An antibody Fv against a post-transcriptional regulator from Erysipelotrichaceae

Our target was a post-transcriptional regulator from Erysipelotrichaceae, or possibly one domain of it.

The target sequence: MNQENIVNDKDVRLALTLKTSQLKREQIKNLTYQQVVKTMKEFVWKQKTVRHVHDAINDIMSLQAATVVAYLSYCAIEKGSSMGLDKIEGVMRGDLDE

The starting Fv, numbered sequentially along each chain: VH: QVQLLQGGAGLLKPSETLSLTCAVYGGSVSDYYWSWIRQPPGKGLEWIGEITPRGRTNYNPSLESRISISVDTSKNQVFLRVRFVTAADTAVYFCSGEKILARTLEIMVIWGQGTMVTVSS VL: DIVMTQSPLSLPVTPGEPASISCRSSQSLIEGDAPDQLVWYLQKPGQAPHLLIYLVSFRASGVPGRFSGSGSGTDFTLKISRVEVEDVGVYYCMQALQSPNTFGQGTKLEIK

Folding the sequences together gives this model.
Amino acid sequence: MNQENIVNDKDVRLALTLKTSQLKREQIKNLTYQQVVKTMKEFVWKQKTVRHVHDAINDIMSLQAATVVAYLSYCAIEKGSSMGLDKIEGVMRGDLDE
Amino acid sequence: QVQLLQGGAGLLKPSETLSLTCAVYGGSVSDYYWSWIRQPPGKGLEWIGEITPRGRTNYNPSLESRISISVDTSKNQVFLRVRFVTAADTAVYFCSGEKILARTLEIMVIWGQGTMVTVSS
Amino acid sequence: DIVMTQSPLSLPVTPGEPASISCRSSQSLIEGDAPDQLVWYLQKPGQAPHLLIYLVSFRASGVPGRFSGSGSGTDFTLKISRVEVEDVGVYYCMQALQSPNTFGQGTKLEIK
Repeated sequence: MNQENIVNDKDVRLALTLKTSQLKREQIKNLTYQQVVKTMKEFVWKQKTVRHVHDAINDIMSLQAATVVAYLSYCAIEKGSSMGLDKIEGVMRGDLDE
Repeated sequence: QVQLLQGGAGLLKPSETLSLTCAVYGGSVSDYYWSWIRQPPGKGLEWIGEITPRGRTNYNPSLESRISISVDTSKNQVFLRVRFVTAADTAVYFCSGEKILARTLEIMVIWGQGTMVTVSS
Repeated sequence: DIVMTQSPLSLPVTPGEPASISCRSSQSLIEGDAPDQLVWYLQKPGQAPHLLIYLVSFRASGVPGRFSGSGSGTDFTLKISRVEVEDVGVYYCMQALQSPNTFGQGTKLEIK
């Protein structure tokens, strides 16, 4: 199962939703579902072939806030966009007071 | 199975501080998102606020200046304080715990039995 | 605050018949492609509320299959395919998209 098909799986979508909610409530105030999806597809699974739904769910449910922040920072640097920098700044400002 | 037992003073005078507890049995207070919800007699539910496993609080802006929610991990308890109470604070107060069950992708939600709080005139 | 409006507020039903409860939000609950953060609770007489449905359509553990949720954006529905006597109580929808979380007024389901 390729990475594009696996995020359409009903259980994978549920895991992505629950993890997004968890990270948003605890650490990353402005985190979106799409940012979590992209972190998995373009960062966590970039060098890793995910063949089974169960393995994808395990990866998602173990996702850490630091990994998401690292991905968003990588995206901002890679694109050199002031818009990307603004998004990262807003996300980090909203979640790290703990 | 996890059980919640609520405690605290139920009869207050105006301007006093409401202090409520929610004791957690059969589980760890650190595993849950804790919310307080109140229900005035004969009326609907009002969300007061929450505290996350990491200790981040989110309060209803209408009450934010007067409330605090906290957790004591050594006592395995959740607390609500409401300062400067008035008759408008008369309600049944519930604590509620939410835990994500990662193995099954389920949300488990538990509620305390409720504590009736009356603010006399 | 997002206002949640339920209808009907009173719902007398005959056991064995279907029931449907509507919940409407004052603002769209859509956030990208994620399921909407719309929750249903049941408060049986003399009890605290308990979770029925989360994320619009996911049944909580132990909730019978006769309960189903649907909807998107501003319009949500809880359906009971065949009402049983144990289903009596007050049903609340709640949005968890924005702080403060807000509840509908409740729908009292009772047996005719």

The site was mostly helical. On the target, Leu14, Leu18, Ile57 and Met61 formed a hydrophobic patch, and farther along lay the charged run of Lys24, Arg25 and Glu26. Heavy CDR3 covered the patch, heavy Glu50 and Glu98 paired with target Arg25, and the light chain lay around target Thr17. Every structure and outcome here came from a prediction model, and none from the bench.

We begin in heavy CDR1. On the matter of heavy Y33F, predicted binding improved. The tyrosine had rested against target Arg25 and Glu26, hydrogen bonding to the latter. Phenylalanine, lacking the hydroxyl, lay against Gln22 and Arg25 instead. Meanwhile, heavy Thr52 and Arg54 gained hydrogen bonds to target Glu26, and Arg54 added a salt bridge. Removing the hydroxyl may have freed that glutamate for other partners. This became the working design.

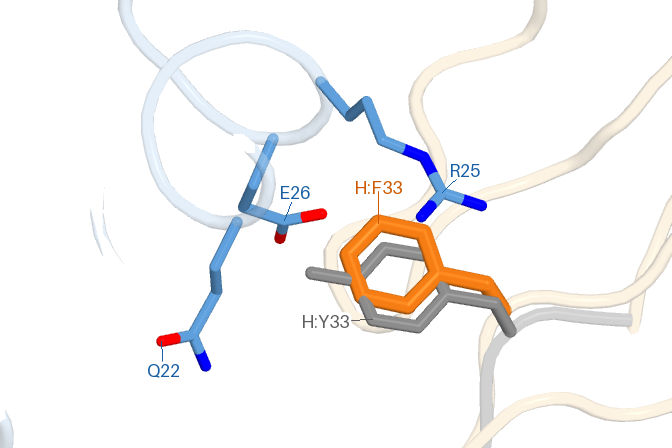
Heavy Y33F beside target Gln22, Arg25 and Glu26, with the old side chain gray, the new one orange and target residues blue. Each close-up shows one of several predicted models, with close polar atoms joined by dashes; the description keeps to bonds found in a majority of the models.

Next came heavy P53Y, in CDR2, which I'd call a predicted loser for binding. Proline had only grazed target Glu26, whereas tyrosine leaned on it, as did heavy Phe33. Those added contacts don't explain the decline, though the loop may have benefited from proline's stiffness. We kept the proline.

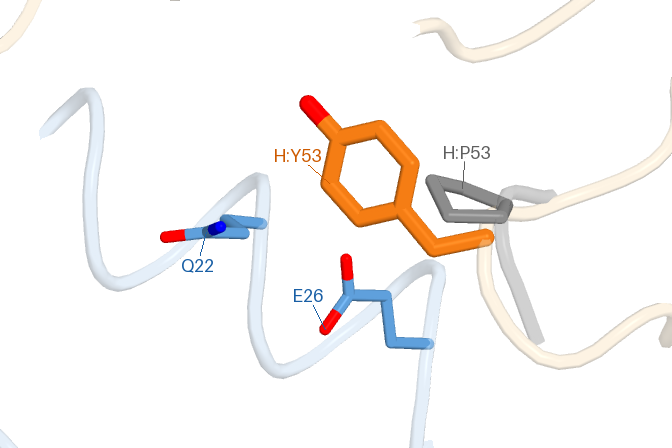
Heavy P53Y with target Gln22 and Glu26.

A quick pass on light A34L, in CDR1: it seemed binding-neutral in the model. Alanine had touched target Tyr33, while the larger leucine reached Thr20. Light Asp33 took up contact with target Tyr33 but lost its backbone hydrogen bond to Arg13. On the heavy chain, Phe33 and Pro53 met target Glu26 as Thr52 lost its hydrogen bond there. Gains and losses apparently cancelled, and alanine stayed.

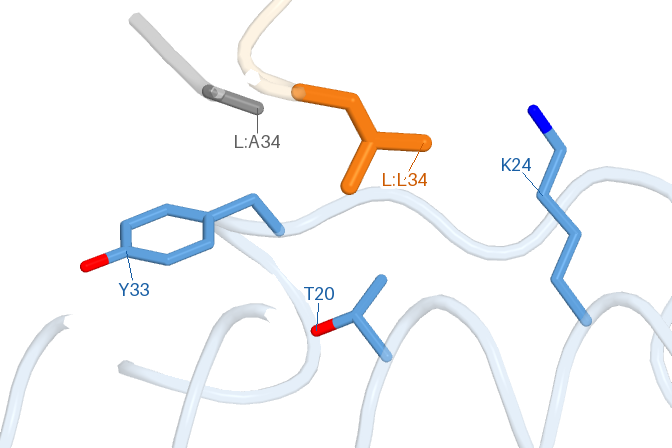
Light A34L with target Thr20, Lys24 and Tyr33, the old binder laid onto the new pose.

According to the structural model, heavy E98Y, in CDR3, sharply decreased binding. The glutamate had formed a salt bridge with target Arg25. With tyrosine there, the model could not place the Fv reliably, leaving no new contacts to interpret. A bulky, neutral ring was presumably a poor substitute for a carboxylate facing arginine. The glutamate remained.

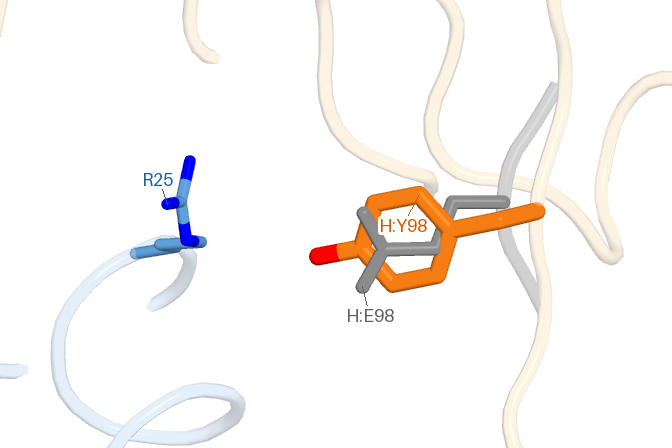
Heavy E98Y with target Arg25.

For the light F58N variant, in CDR2, predicted binding was about the same. Phenylalanine had sat against target Leu14, and the small, polar asparagine hardly reached it. Elsewhere, heavy Pro53 picked up target Glu26. The ring's contact with the hydrophobic patch therefore seemed dispensable, but with nothing gained, the working design stood.

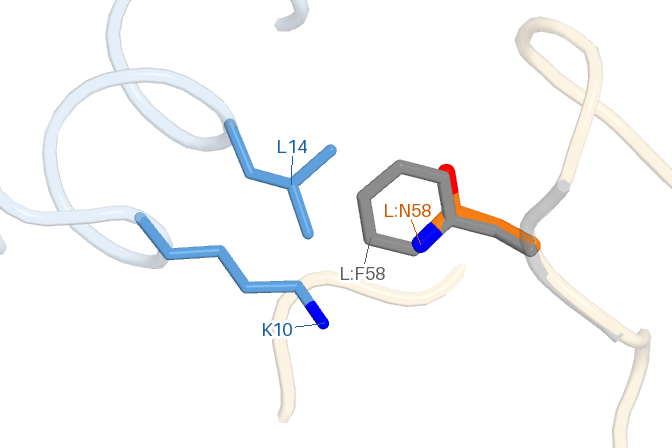
Light F58N with target Lys10 and Leu14.

Back in CDR3, heavy I100K rendered the binder less sticky in the prediction. Isoleucine had contacted target Leu18 and Gln22. Lysine kept Leu18 and traded Gln22 for Met61, while heavy Ala102 lost its own contact with that methionine. The likely trouble was a positive charge against a greasy surface, with no acid to pair with. We set the change aside.

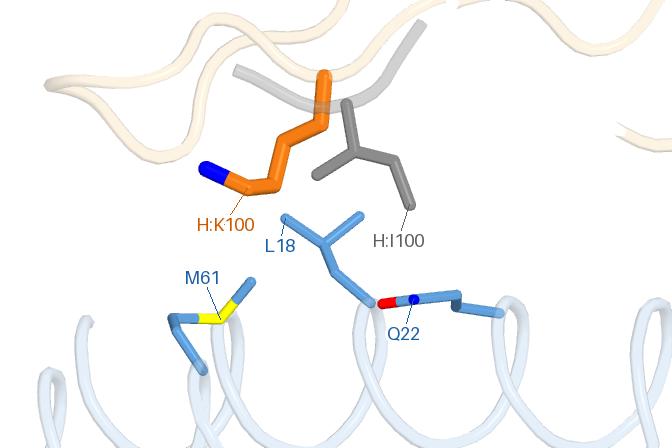
Heavy I100K with target Leu18, Gln22 and Met61.

On the matter of heavy I100V, computed binding was essentially unaffected. Valine, one carbon shorter, only brushed target Leu18 and Met61, giving up isoleucine's firmer contacts with Leu18 and Gln22. Taken with the lysine result, this suggested that staying nonpolar mattered more here than filling the space. Isoleucine was retained.

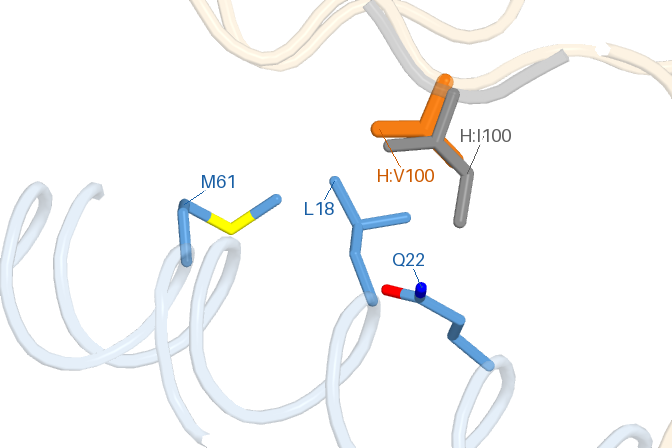
Heavy I100V with target Leu18, Gln22 and Met61.

I'd call heavy R54K, in CDR2, neutral for predicted binding. Arginine had made salt bridges to target Glu26 and to the target's own Glu98, at the end of its chain. Lysine lost both, but preserved the backbone hydrogen bond to Glu26 and the contacts with Glu26 and Gln27. Those bridges appeared to be worth little, perhaps because water competed for them. Arginine stayed.

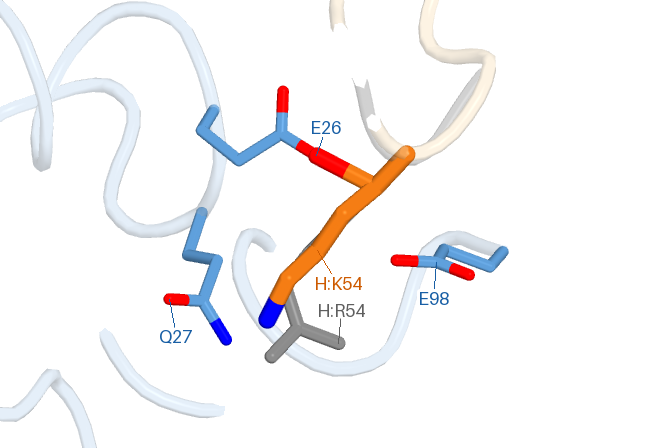
Heavy R54K with target Glu26, Gln27 and Glu98.

A quick pass on heavy L105F, in CDR3: it seemed to hurt modelled binding. Leucine had nestled among target Asp11, Leu14, Ala15, Leu18, Ile57 and Met61. Phenylalanine lost Ala15 and Leu18, and heavy Ala102 came away from Met61. Both side chains are hydrophobic, so shape was the probable cause, with the flat ring fitting less snugly than the branched chain. We kept leucine.

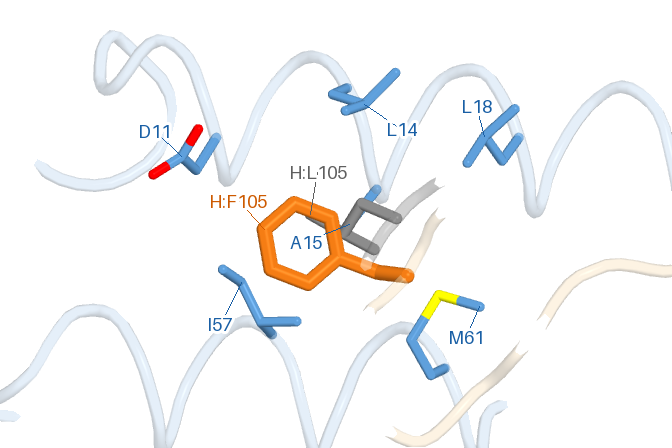
Heavy L105F with target Asp11, Leu14, Ala15, Leu18, Ile57 and Met61.

According to the model, heavy E50A, in CDR2, greatly decreased binding. The salt bridge to target Arg25 vanished, and alanine made no lasting contact. Although heavy Pro53 gained target Glu26, heavy Phe33 lost Gln22, and heavy Thr52 and Arg54 lost hydrogen bonds to Glu26. The glutamate seemed to steady this whole neighborhood, and it was retained.

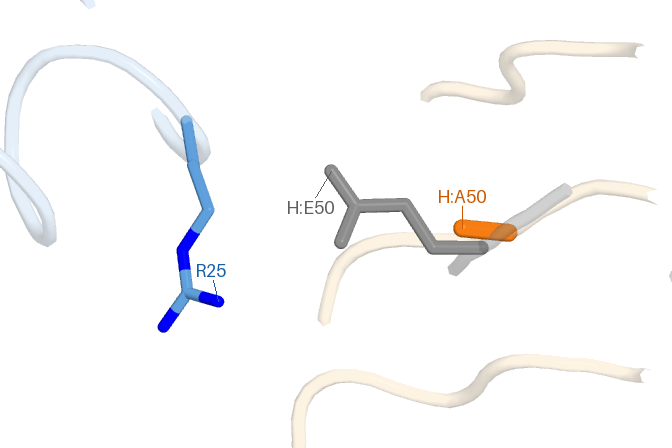
Heavy E50A with target Arg25.

For the light F58I variant, the interface was predicted to bind no differently. Isoleucine rested on target Leu14 just as phenylalanine had. Since an aromatic, an aliphatic and a polar residue had all fared alike, this position looked permissive. The working design was unchanged.

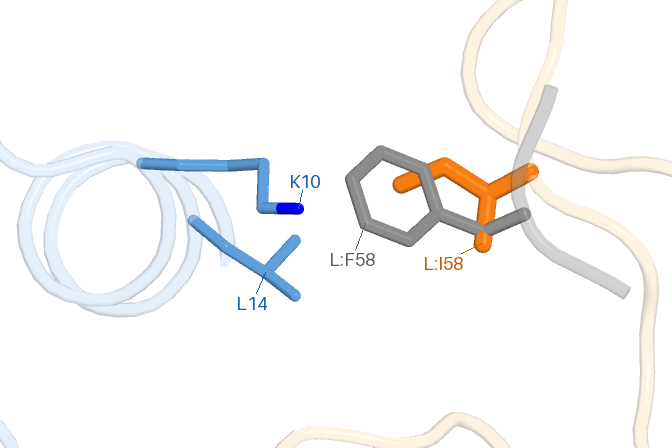
Light F58I with target Lys10 and Leu14.

In the prediction, heavy R54N left the binder no more or less sticky. Asparagine gave up arginine's salt bridges and its contact with target Gln27, but stayed against Glu26 and hydrogen bonded to that residue's backbone. Heavy Phe33 and Pro53 also met Glu26, while heavy Thr52 lost its hydrogen bond. Positive charge thus appeared optional here, and the change was not carried forward.

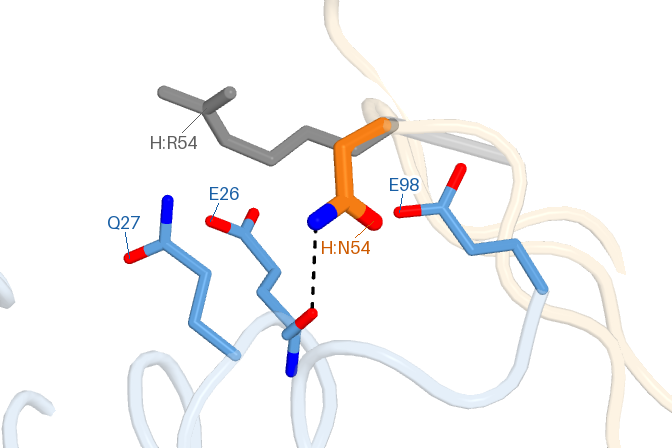
Heavy R54N with target Glu26, Gln27 and Glu98.

On the matter of heavy E50R, predicted binding suffered badly. An arginine replaced the acid that had paired with target Arg25, and the model found no convincing arrangement for the complex. Like charges may have repelled, but alanine had also done badly, so the missing carboxylate was the simplest shared explanation. Glutamate stayed.

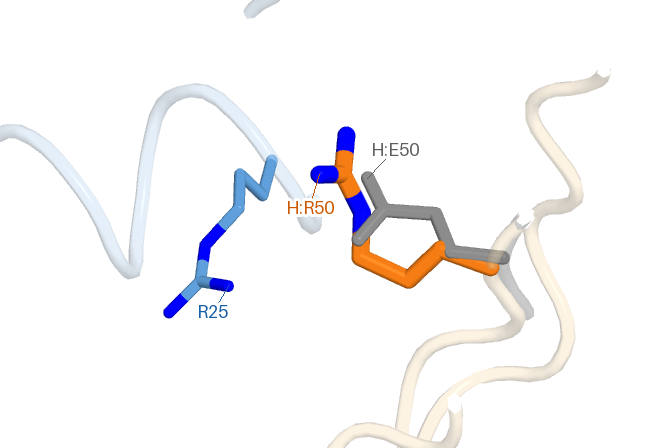
Heavy E50R with target Arg25.

I'd call light A34T neutral for computed binding. Threonine lost alanine's contact with target Tyr33 and found no consistent partner. As in the leucine variant, light Asp33 moved into contact with that tyrosine, which may be why the side chain at this position mattered so little. We kept alanine.

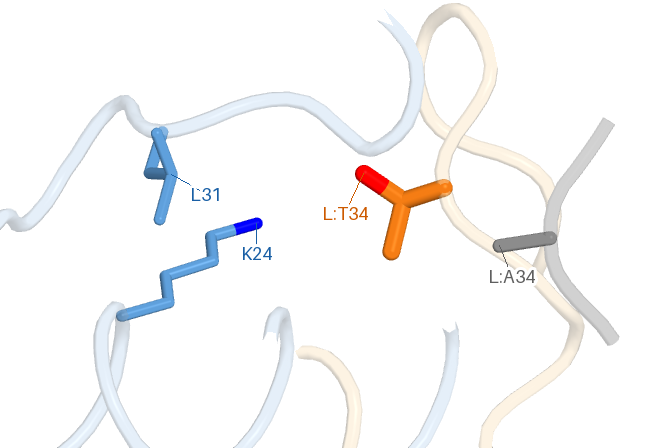
Light A34T with target Lys24 and Leu31, the old binder laid onto the new pose.

A quick pass on light P35F, in CDR1: it seemed to help predicted binding a great deal. Proline had touched only target Thr17. Phenylalanine spread across Lys10, Arg13 and Leu14, and its backbone hydrogen bonded to Thr17. Light Ala34 gained target Thr17 and light Asp33 gained Tyr33, though heavy Ile100 lost Leu18. The ring probably profited from the leucine and the long carbon stems of lysine and arginine, and replacing proline also supplied a backbone NH able to donate a hydrogen bond. This one change could not separate those effects. It joined the working design.

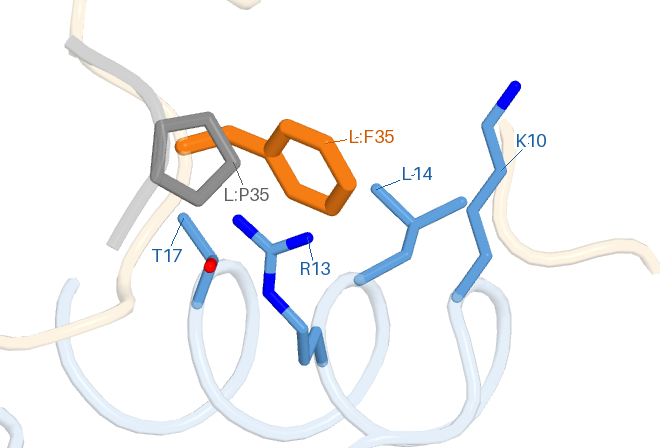
Light P35F with target Lys10, Arg13, Leu14 and Thr17.

The best design overall therefore carried heavy Y33F/light P35F. It had a confidently modelled interface and was predicted to bind far better than the starting Fv.

Its sequence: VH: QVQLLQGGAGLLKPSETLSLTCAVYGGSVSDYFWSWIRQPPGKGLEWIGEITPRGRTNYNPSLESRISISVDTSKNQVFLRVRFVTAADTAVYFCSGEKILARTLEIMVIWGQGTMVTVSS VL: DIVMTQSPLSLPVTPGEPASISCRSSQSLIEGDAFDQLVWYLQKPGQAPHLLIYLVSFRASGVPGRFSGSGSGTDFTLKISRVEVEDVGVYYCMQALQSPNTFGQGTKLEIK

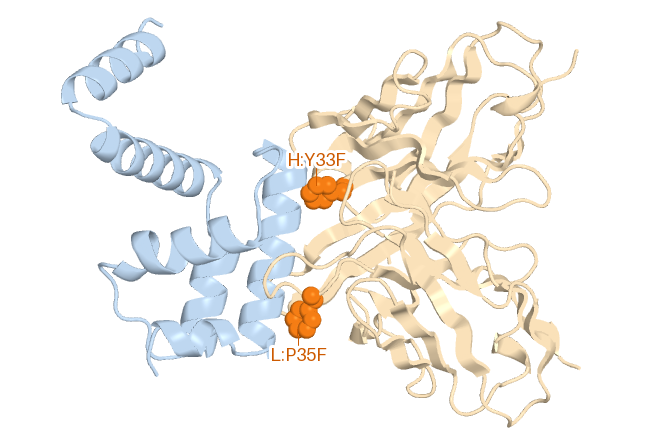
The whole final complex, with the target pale blue, the binder pale orange and the side chains that differ from the start as orange spheres.

So what did this target want? The predictions favored acids at both heavy 50 and heavy 98, flanking target Arg25; every replacement tried there was very costly. At the hydrophobic patch, they favored leucine over phenylalanine at heavy 105, and a nonpolar isoleucine or valine at heavy 100. They preferred phenylalanine at light 35, lying across target Lys10, Arg13 and Leu14, and at heavy 33, beside target Gln22 and Arg25. Heavy 54, light 34 and light 58 tolerated every substitution tried, without benefit. What the predictions argued against was removing either acid, putting lysine against the patch, swapping heavy Leu105 for a bulkier ring, or trading heavy Pro53 for tyrosine.